Designing a minibinder against a ChrR-like cupin

The target is a bacterial ChrR-like cupin domain-containing protein.

Target sequence: MSREFKFPESIAEWKPAPHLPPGVDEIILYRDENSGTYARILRIAPGFPGGEKPLKHDFDEVVYIAQGGAVDVLTKKPYPAGTFASFPAGLEHGPLAAPVGAIFLEFRHYRAKPQN

Starting minibinder sequence: MSDFEFIIKGYGNIEEIIKRVKKEKKLVEEILKEAKKQDPEEGKEDIAVLKFMLKEQKKLLKELKKMKKKQ

In silico complex, binder last:
Amino acid sequence: MSREFKFPESIAEWKPAPHLPPGVDEIILYRDENSGTYARILRIAPGFPGGEKPLKHDFDEVVYIAQGGAVDVLTKKPYPAGTFASFPAGLEHGPLAAPVGAIFLEFRHYRAKPQN
Amino acid sequence: MSDFEFIIKGYGNIEEIIKRVKKEKKLVEEILKEAKKQDPEEGKEDIAVLKFMLKEQKKLLKELKKMKKKQ
Repeated sequence: MSREFKFPESIAEWKPAPHLPPGVDEIILYRDENSGTYARILRIAPGFPGGEKPLKHDFDEVVYIAQGGAVDVLTKKPYPAGTFASFPAGLEHGPLAAPVGAIFLEFRHYRAKPQN
Repeated sequence: MSDFEFIIKGYGNIEEIIKRVKKEKKLVEEILKEAKKQDPEEGKEDIAVLKFMLKEQKKLLKELKKMKKKQ
């Protein structure tokens, strides 16, 4: 593991984030193949509409808004850069629009890896 | 290099970005209007964030239209 700080673009090209609508790109920063835990940077284009249905997933997620901002489409609550959210496995949240675009730092964590 | 050129390369179509930003600007305007009507003191922090977003969207649309002329 390197001690150096790096730009995300130095380790990978931006690619469309899987399972998300157009307008969201990702670079994976770190992935642990054994646990499935990972971190990524999301690049969200200005005007990204979010979606119509809340999200729910089987992992814990922490999202930090590094740039831009977000609006929760269902609650109409705005969130500026510098804020974060923690979405435990099973919790409905979002969807999030990005009226001015956004850069998210996202961590995914699985509490216990299934045996078998 | 401009941050906007980076974002537009990600989508590949400047007209689509302008369209999406305009649509989201209308949504932000609607949310802001409603927040001011219900309880402007209780929603004070949200109102400030929404006003900031509108200011940035106006600036962004101005820059995007300039970039479209260069195409």

Every structure and binding effect described here is computed, not measured.

1. The first candidate carries R20Y, in helix 2 of the binder, and gives a predicted loss against the starting design. Arg20 lies against Gly47 in a target loop, whereas Tyr20 only grazes that glycine. A long, flexible arginine can probably follow the loop's surface in a way that a rigid ring cannot. The starting sequence remains the working design.

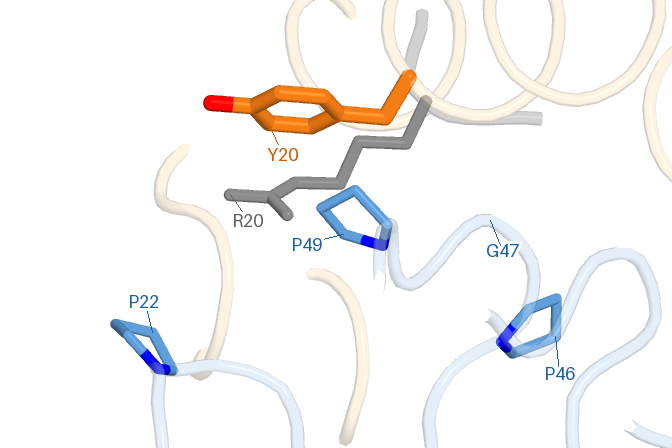
R20Y near target Pro22, Pro46, Gly47 and Pro49, with the old side chain in gray, the new one in orange and the target's residues in blue. Dashes in these pictures mark polar contacts in a single prediction; the text counts only contacts that most of the models share.

2. Combining I31R in helix 2 with L50A in helix 3 brings a large predicted loss. In the working design, Ile31 rests on target Lys76 and Leu50 on target Pro78. The candidate cannot be placed reliably on the target, so its new contacts are unknown. Arginine may be repelled by the lysine, and alanine may leave the proline uncovered, but the two effects cannot be separated. Neither mutation is kept.

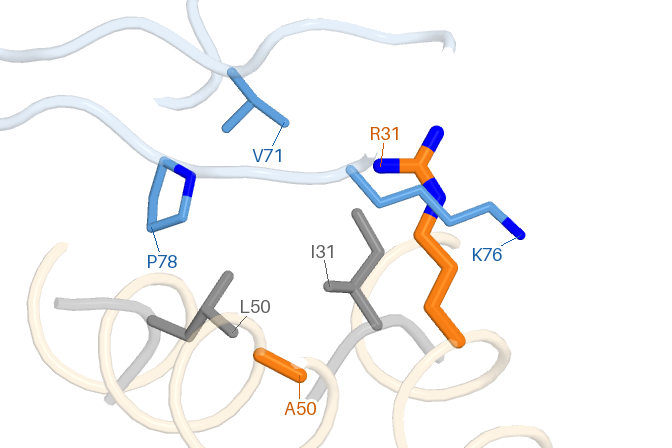
I31R and L50A, with target Val71, Lys76 and Pro78.

3. L60I, in helix 3, yields a predicted gain. Leu60 contacts target Pro46, and Ile60 keeps that contact while also reaching target Val100. The two side chains are equal in size, but isoleucine branches closer to the backbone, a shape that seems to fit better between these nonpolar residues from separate target loops. This candidate becomes the working design.

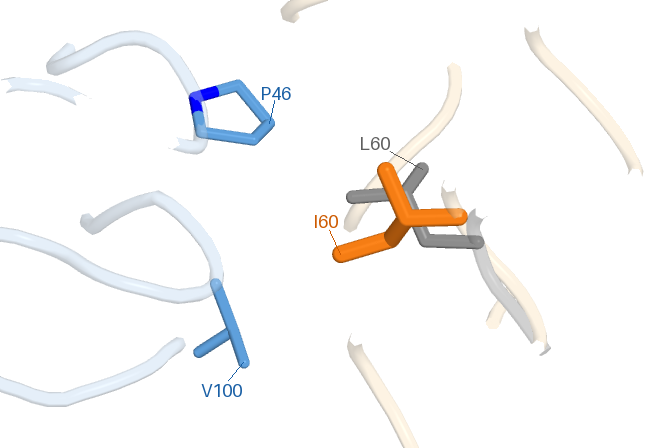
L60I beside target Pro46 and Val100.

4. With M53F, also in helix 3, predicted binding is essentially unchanged. Met53 covers a broad patch made of target Gly69, Ala70, Val71, Pro99 and Val100. Phe53 covers the same residues, while binder Glu24 loses touch with target Pro99. This nonpolar patch appears to accept an aromatic ring about as readily as a flexible chain. The working design keeps Met53.

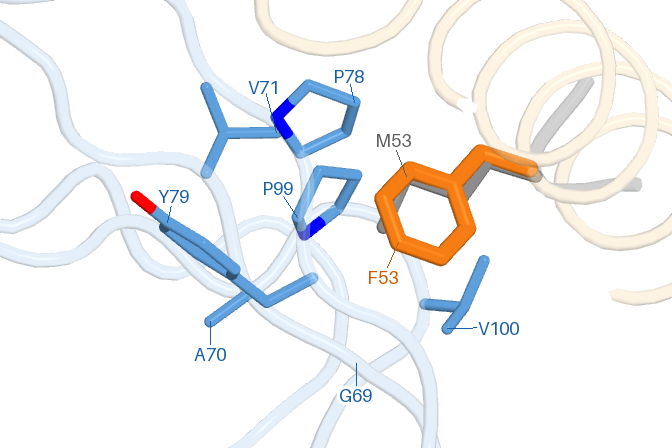
M53F among target residues including Gly69, Ala70, Val71, Pro99 and Val100.

5. The next candidate pairs E24A with L27W, both in helix 2, and the result is a predicted gain. Glu24 meets target Gly47 and Pro99, of which Ala24 retains only the proline. Leu27 has no consistent partner, but Trp27 spreads across target Val71, Val73, Lys76 and Ala97. Elsewhere, binder Phe6 picks up target Glu9. The broad indole ring is well suited to small nonpolar side chains and the hydrocarbon stem of a lysine, which makes it a tempting explanation. Neither mutation is tested alone, however, so the credit belongs to the pair, and both enter the working design.

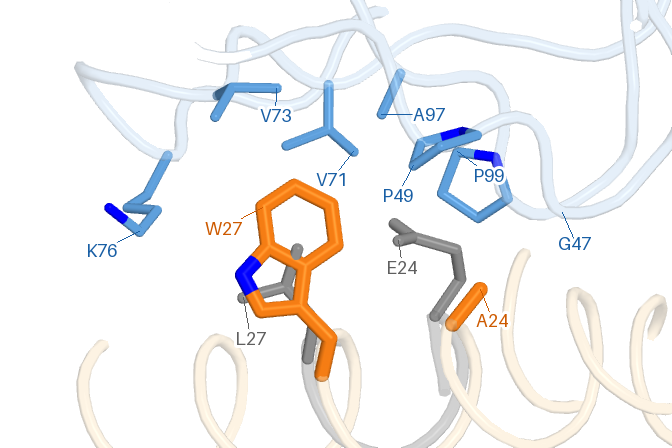
E24A and L27W, with target residues including Gly47, Val71, Val73, Lys76, Ala97 and Pro99.

6. D3E in the N-terminal loop and I8V in helix 1 together make no appreciable difference to predicted binding. Asp3 only brushes target Gln67, and Ile8 sits against target Pro46. Neither replacement holds a lasting contact, and binder Phe6 parts from target Glu9. These contacts seem dispensable, perhaps in part because other binder residues also cover Pro46. Both mutations are set aside.

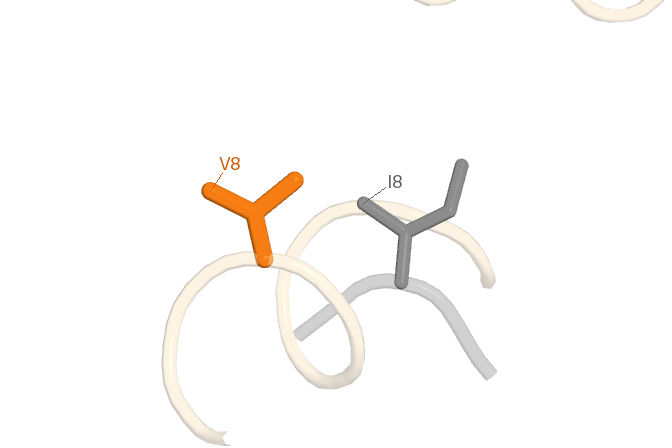
I8V, with the old binder laid onto the new pose and no target residue close enough to be drawn.

7. D3R, in the N-terminal loop, leaves the prediction about level. Where Asp3 scarcely reaches target Gln67, Arg3 lies along it and forms a hydrogen bond. A new hydrogen bond need not help: polar groups give up bonds to water to make it, and a long side chain gives up freedom of movement. Those costs may cancel the benefit here, and Asp3 stays.

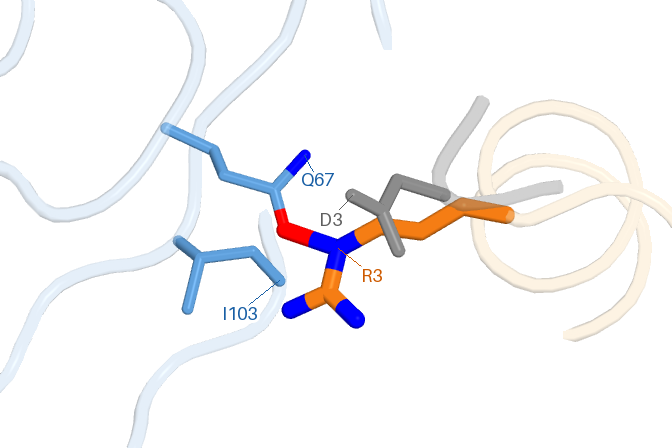
D3R near target Gln67 and Ile103.

8. V49I, in helix 3, produces neither a predicted gain nor a loss. Val49 and Ile49 both lean on target Pro78 and Pro80. The added carbon finds no new partner, suggesting that valine already supplies the nonpolar surface these prolines can use. The working design retains valine.

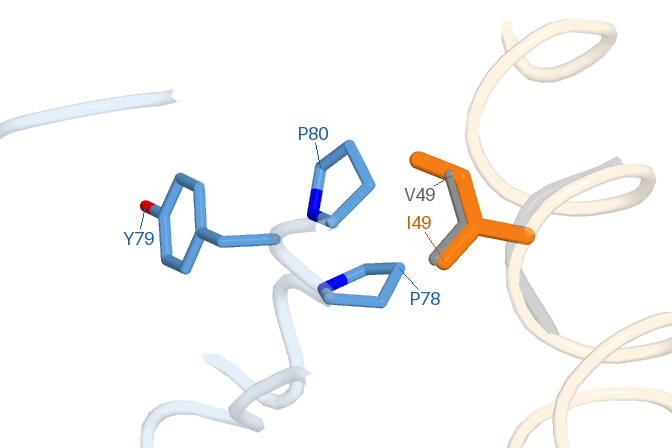
V49I beside target Pro78, Tyr79 and Pro80.

9. The candidate with I7A, in helix 1, shows no clear change in predicted binding. Ile7 contacts target Pro46 and Ile103, while Ala7 meets target Ala45 instead. Binder Phe6 also loses target Glu9, and binder Ile8 loses target Pro46. The contacts do not explain why giving up this packing costs so little. The mutation is not carried forward.

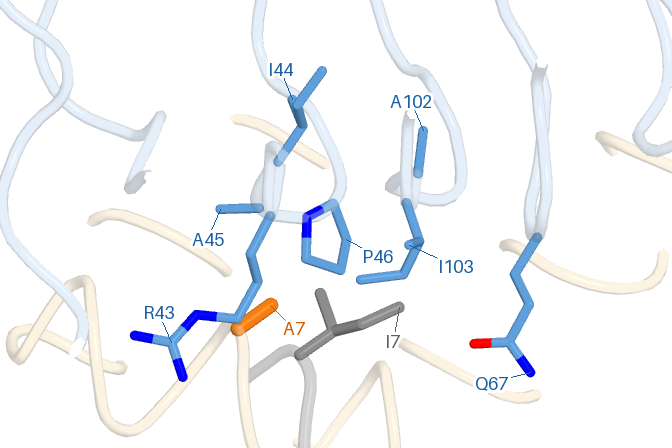
I7A, with target residues including Arg43, Ala45, Pro46 and Ile103.

10. D3Y and Y11M, in the loops on either side of helix 1, come out about even with the working design in predicted binding. Tyr3 settles against target Gln67, which Asp3 only skims. Tyr11 contacts target Gly23, Asp25 and Ala45 and hydrogen-bonds to the backbone of target Arg43, whereas Met11 keeps only Ala45. One mutation may offset the other, or both may matter little. Neither is adopted.

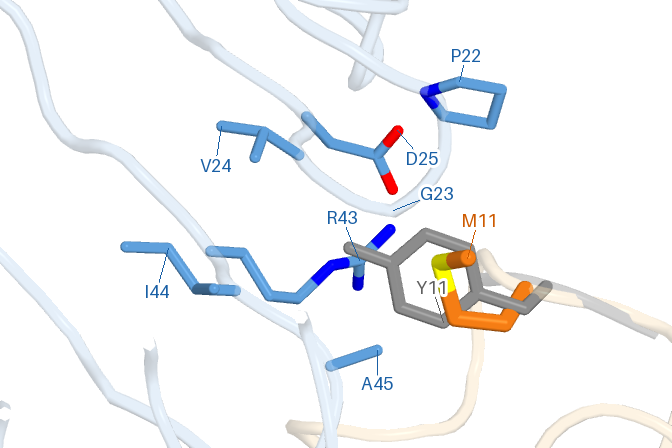
Y11M, with target residues including Gly23, Asp25, Arg43 and Ala45.

11. S2R, in the N-terminal loop, brings a predicted gain. Ser2 has no stable contact with the target. Arg2 lies against target Phe7 and Ile103, forms a salt bridge with target Glu9, and hydrogen-bonds through its own backbone to target Gln67. Binder Met1 now meets Gln67 too, while binder Phe6 loses Glu9 and binder Tyr11 loses target Ala45. Arginine probably suits this mixed surface because its stem can cover nonpolar groups while its charged tip pairs with the acid. S2R joins L60I, E24A and L27W in the working design.

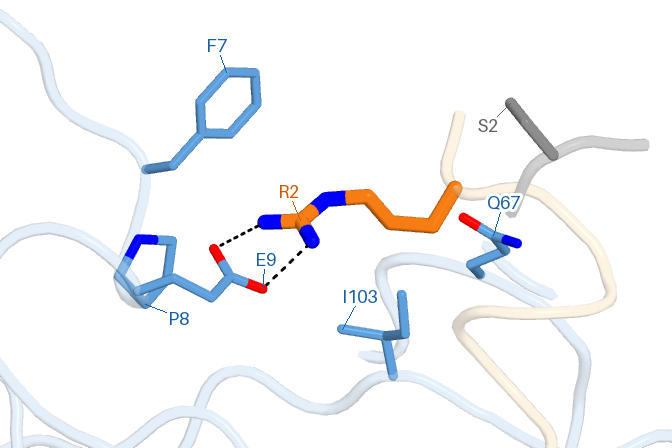
S2R near target Phe7, Pro8, Glu9, Gln67 and Ile103, with the old binder laid onto the new pose.

12. Introducing I7A and V49I together gives a predicted loss. Ile49 meets target Pro78 and Pro80 just as valine does. Ala7 trades isoleucine's hold on target Pro46 and Ile103 for glancing contact along target Arg43 to Pro46, and binder Arg2 also comes away from Ile103. The contacts point toward position 7 as the cause, although this pair alone cannot establish that. Both mutations are dropped.

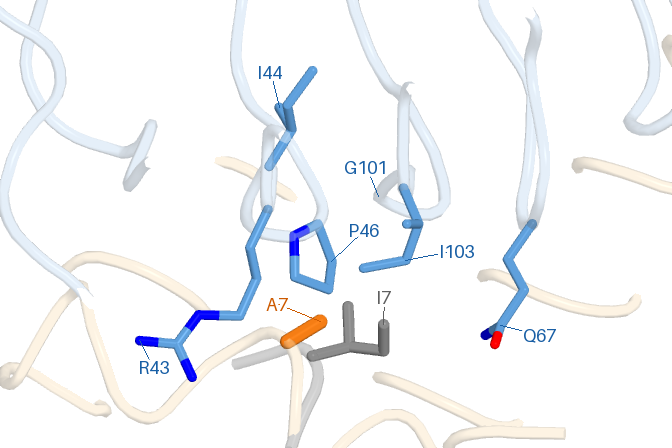
I7A, with target residues including Arg43, Ile44, Pro46 and Ile103.

13. M53F, now made on the working design that contains Trp27 and Arg2, is neutral in the prediction. Phe53 keeps methionine's contacts with target Gly69, Val71, Pro99 and Val100 but not Ala70, and binder Ala24 slips off target Pro99. As in candidate 4, the ring seems to do much the same job as methionine, which stays.

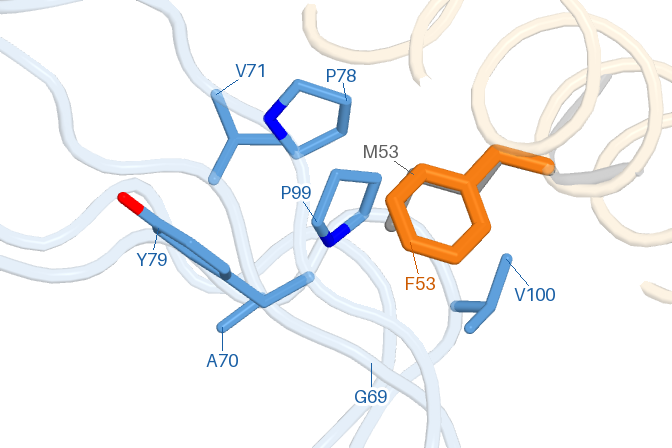
M53F, with target residues including Gly69, Val71, Pro99 and Val100.

14. V21W, in helix 2, results in a predicted loss. Val21 contacts target Pro46, and Trp21 adds target Val100. Binder Phe6 and Tyr11 also gain target Ala45, and binder Trp27 gains target Pro99. Against this, Phe6 loses both target Trp14 and its backbone hydrogen bond to target Arg43, and binder Arg2 loses target Ile103. The bulky ring probably shifts how the binder sits, so that new contacts come at the expense of more useful ones. Val21 is retained.

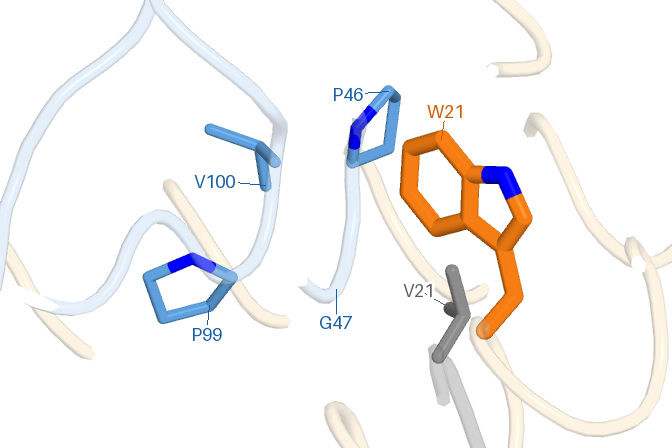
V21W near target Pro46, Gly47, Pro99 and Val100.

15. For G10E, in helix 1, the outcome is a predicted loss. Gly10 lightly approaches target Gly23, Val24, Asp25, Arg43 and Ala45. Glu10 rests against Arg43 without forming a salt bridge, while binder Tyr11 gains Ala45 and binder Ile7 loses target Ile103. Having no side chain may let glycine bring the helix close, whereas glutamate needs room and places negative charge near Asp25. The working design keeps Gly10.

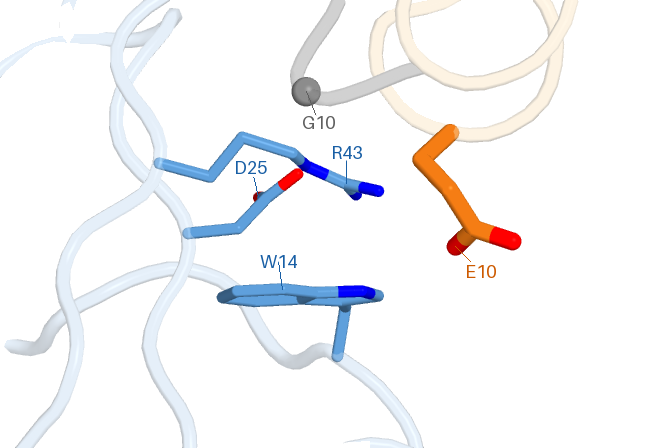
G10E near target Trp14, Asp25 and Arg43, with the old binder laid onto the new pose.

16. I7A alone, made on the current working design, gives a predicted loss. Ala7 contacts target Arg43 in place of Pro46 and Ile103. Binder Met1 leaves target Gln67 and binder Arg2 leaves Ile103, although binder Tyr11 gains target Ala45. I7A is therefore enough to account for the loss in candidate 12. It is neutral in candidate 9, before S2R, which suggests that Ile7 helps hold the N-terminus where Arg2 can be useful. A mutation tolerated in one design can be costly in the next, and Ile7 stays.

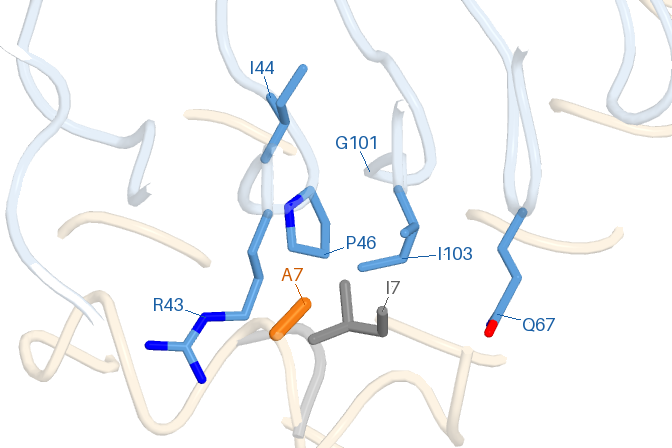
I7A, with target residues including Arg43, Pro46, Gln67 and Ile103.

17. M53W, in helix 3, leaves predicted binding much as it is. Trp53 keeps all of methionine's partners and extends to target Pro78 and Tyr79. Around it, binder Ala24 loses target Pro99, binder Val49 loses Pro78, and binder Glu56 loses target Val100. The larger ring appears to win surface by displacing its neighbors, with no net benefit. Met53 remains.

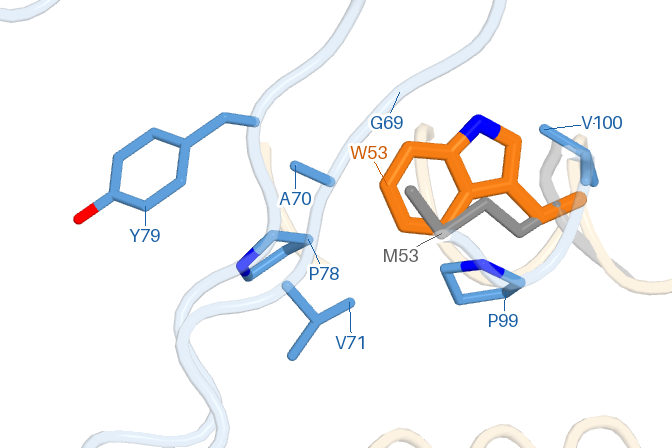
M53W, with target residues including Val71, Pro78, Tyr79, Pro99 and Val100.

18. V21P, in helix 2, leads to a large predicted loss. Val21 sits against target Pro46, but Pro21 makes only faint contact with Pro46 and Gly47. Binder Arg2 and Ile7 both lose target Ile103, and binder Phe6 loses its backbone hydrogen bond to target Arg43, while binder Tyr11 gains target Ala45. Proline lacks the amide hydrogen that a helix needs, so a distortion of helix 2 may spread across the interface. The mutation is discarded.

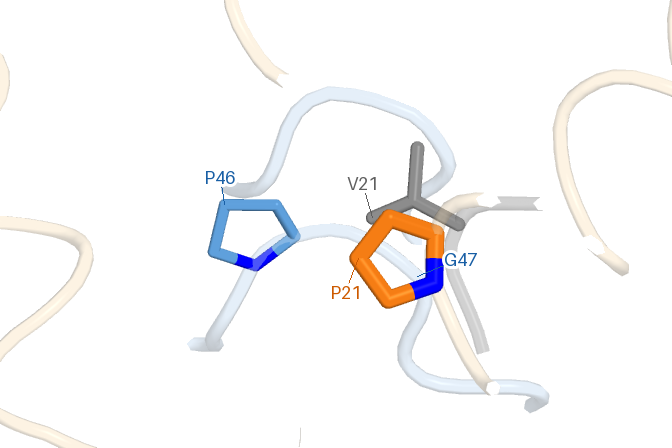
V21P beside target Pro46 and Gly47.

19. Pairing F6P in helix 1 with V49I in helix 3 produces a predicted loss. Phe6 contacts target Trp14, Arg43 and Ile103, and its backbone hydrogen-bonds to Arg43, whereas Pro6 merely grazes that arginine. Binder Ile7 moves from target Pro46 and Ile103 to Arg43, Ile44 and Ala45, and binder Ile8 loses Pro46. Ile49 keeps valine's contacts with target Pro78 and Pro80. F6P is the likelier cause, since it removes an aromatic ring and may disturb the helix, but it is never tested alone. Neither mutation is kept.

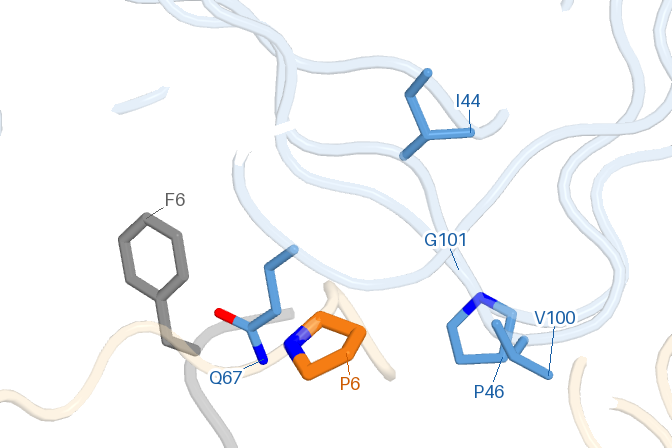
F6P near target Ile44, Pro46, Gln67, Val100 and Gly101, with the old binder laid onto the new pose.

The best design overall is candidate 11, which carries S2R, E24A, L27W and L60I. It shows a large predicted gain over the starting design, and its interface is modelled with confidence.

Final sequence: MRDFEFIIKGYGNIEEIIKRVKKAKKWVEEILKEAKKQDPEEGKEDIAVLKFMLKEQKKILKELKKMKKKQ

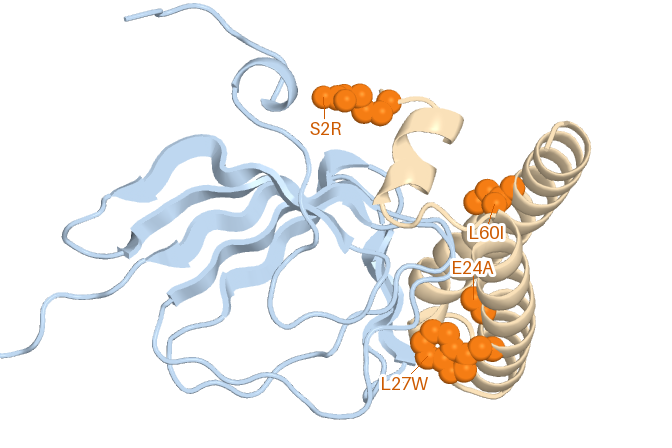
The whole final complex, with the target in pale blue, the binder in pale orange and the side chains that differ from the start as orange spheres.

Against this target, the predictions favor a mostly nonpolar face fitted to the proline-bearing loops and neighboring strands. Binder Ile7, Ile8, Ile17, Val21 and Ile60 gather around target Pro46, with compact, branched side chains preferred at positions 21 and 60. Tryptophan at 27, together with alanine at 24, extends coverage to target Val73 and Ala97. Position 53 covers the patch around target Val71 and Val100 about equally well as methionine, phenylalanine or tryptophan, and position 49 accepts valine or isoleucine.

At the binder's N-terminus, the predictions favor arginine at position 2, where it can pair with target Glu9 and join binder Phe6 and Ile7 around target Ile103. Position 3 seems largely indifferent to its side chain. Farther along, arginine is preferred to tyrosine at 20. The salt bridge from binder Asp46 to target Lys77 and the hydrogen bond from binder Gln57 to the backbone of target Pro99 appear in both the starting and final models, but their value is untested.

The predictions argue against proline or tryptophan at 21, glutamate in place of Gly10, and alanine at 7 once Arg2 is present. They also disfavor I31R combined with L50A, and probably proline at 6. Extra bulk appears most useful where it reaches uncovered target surface while leaving the main contacts in place.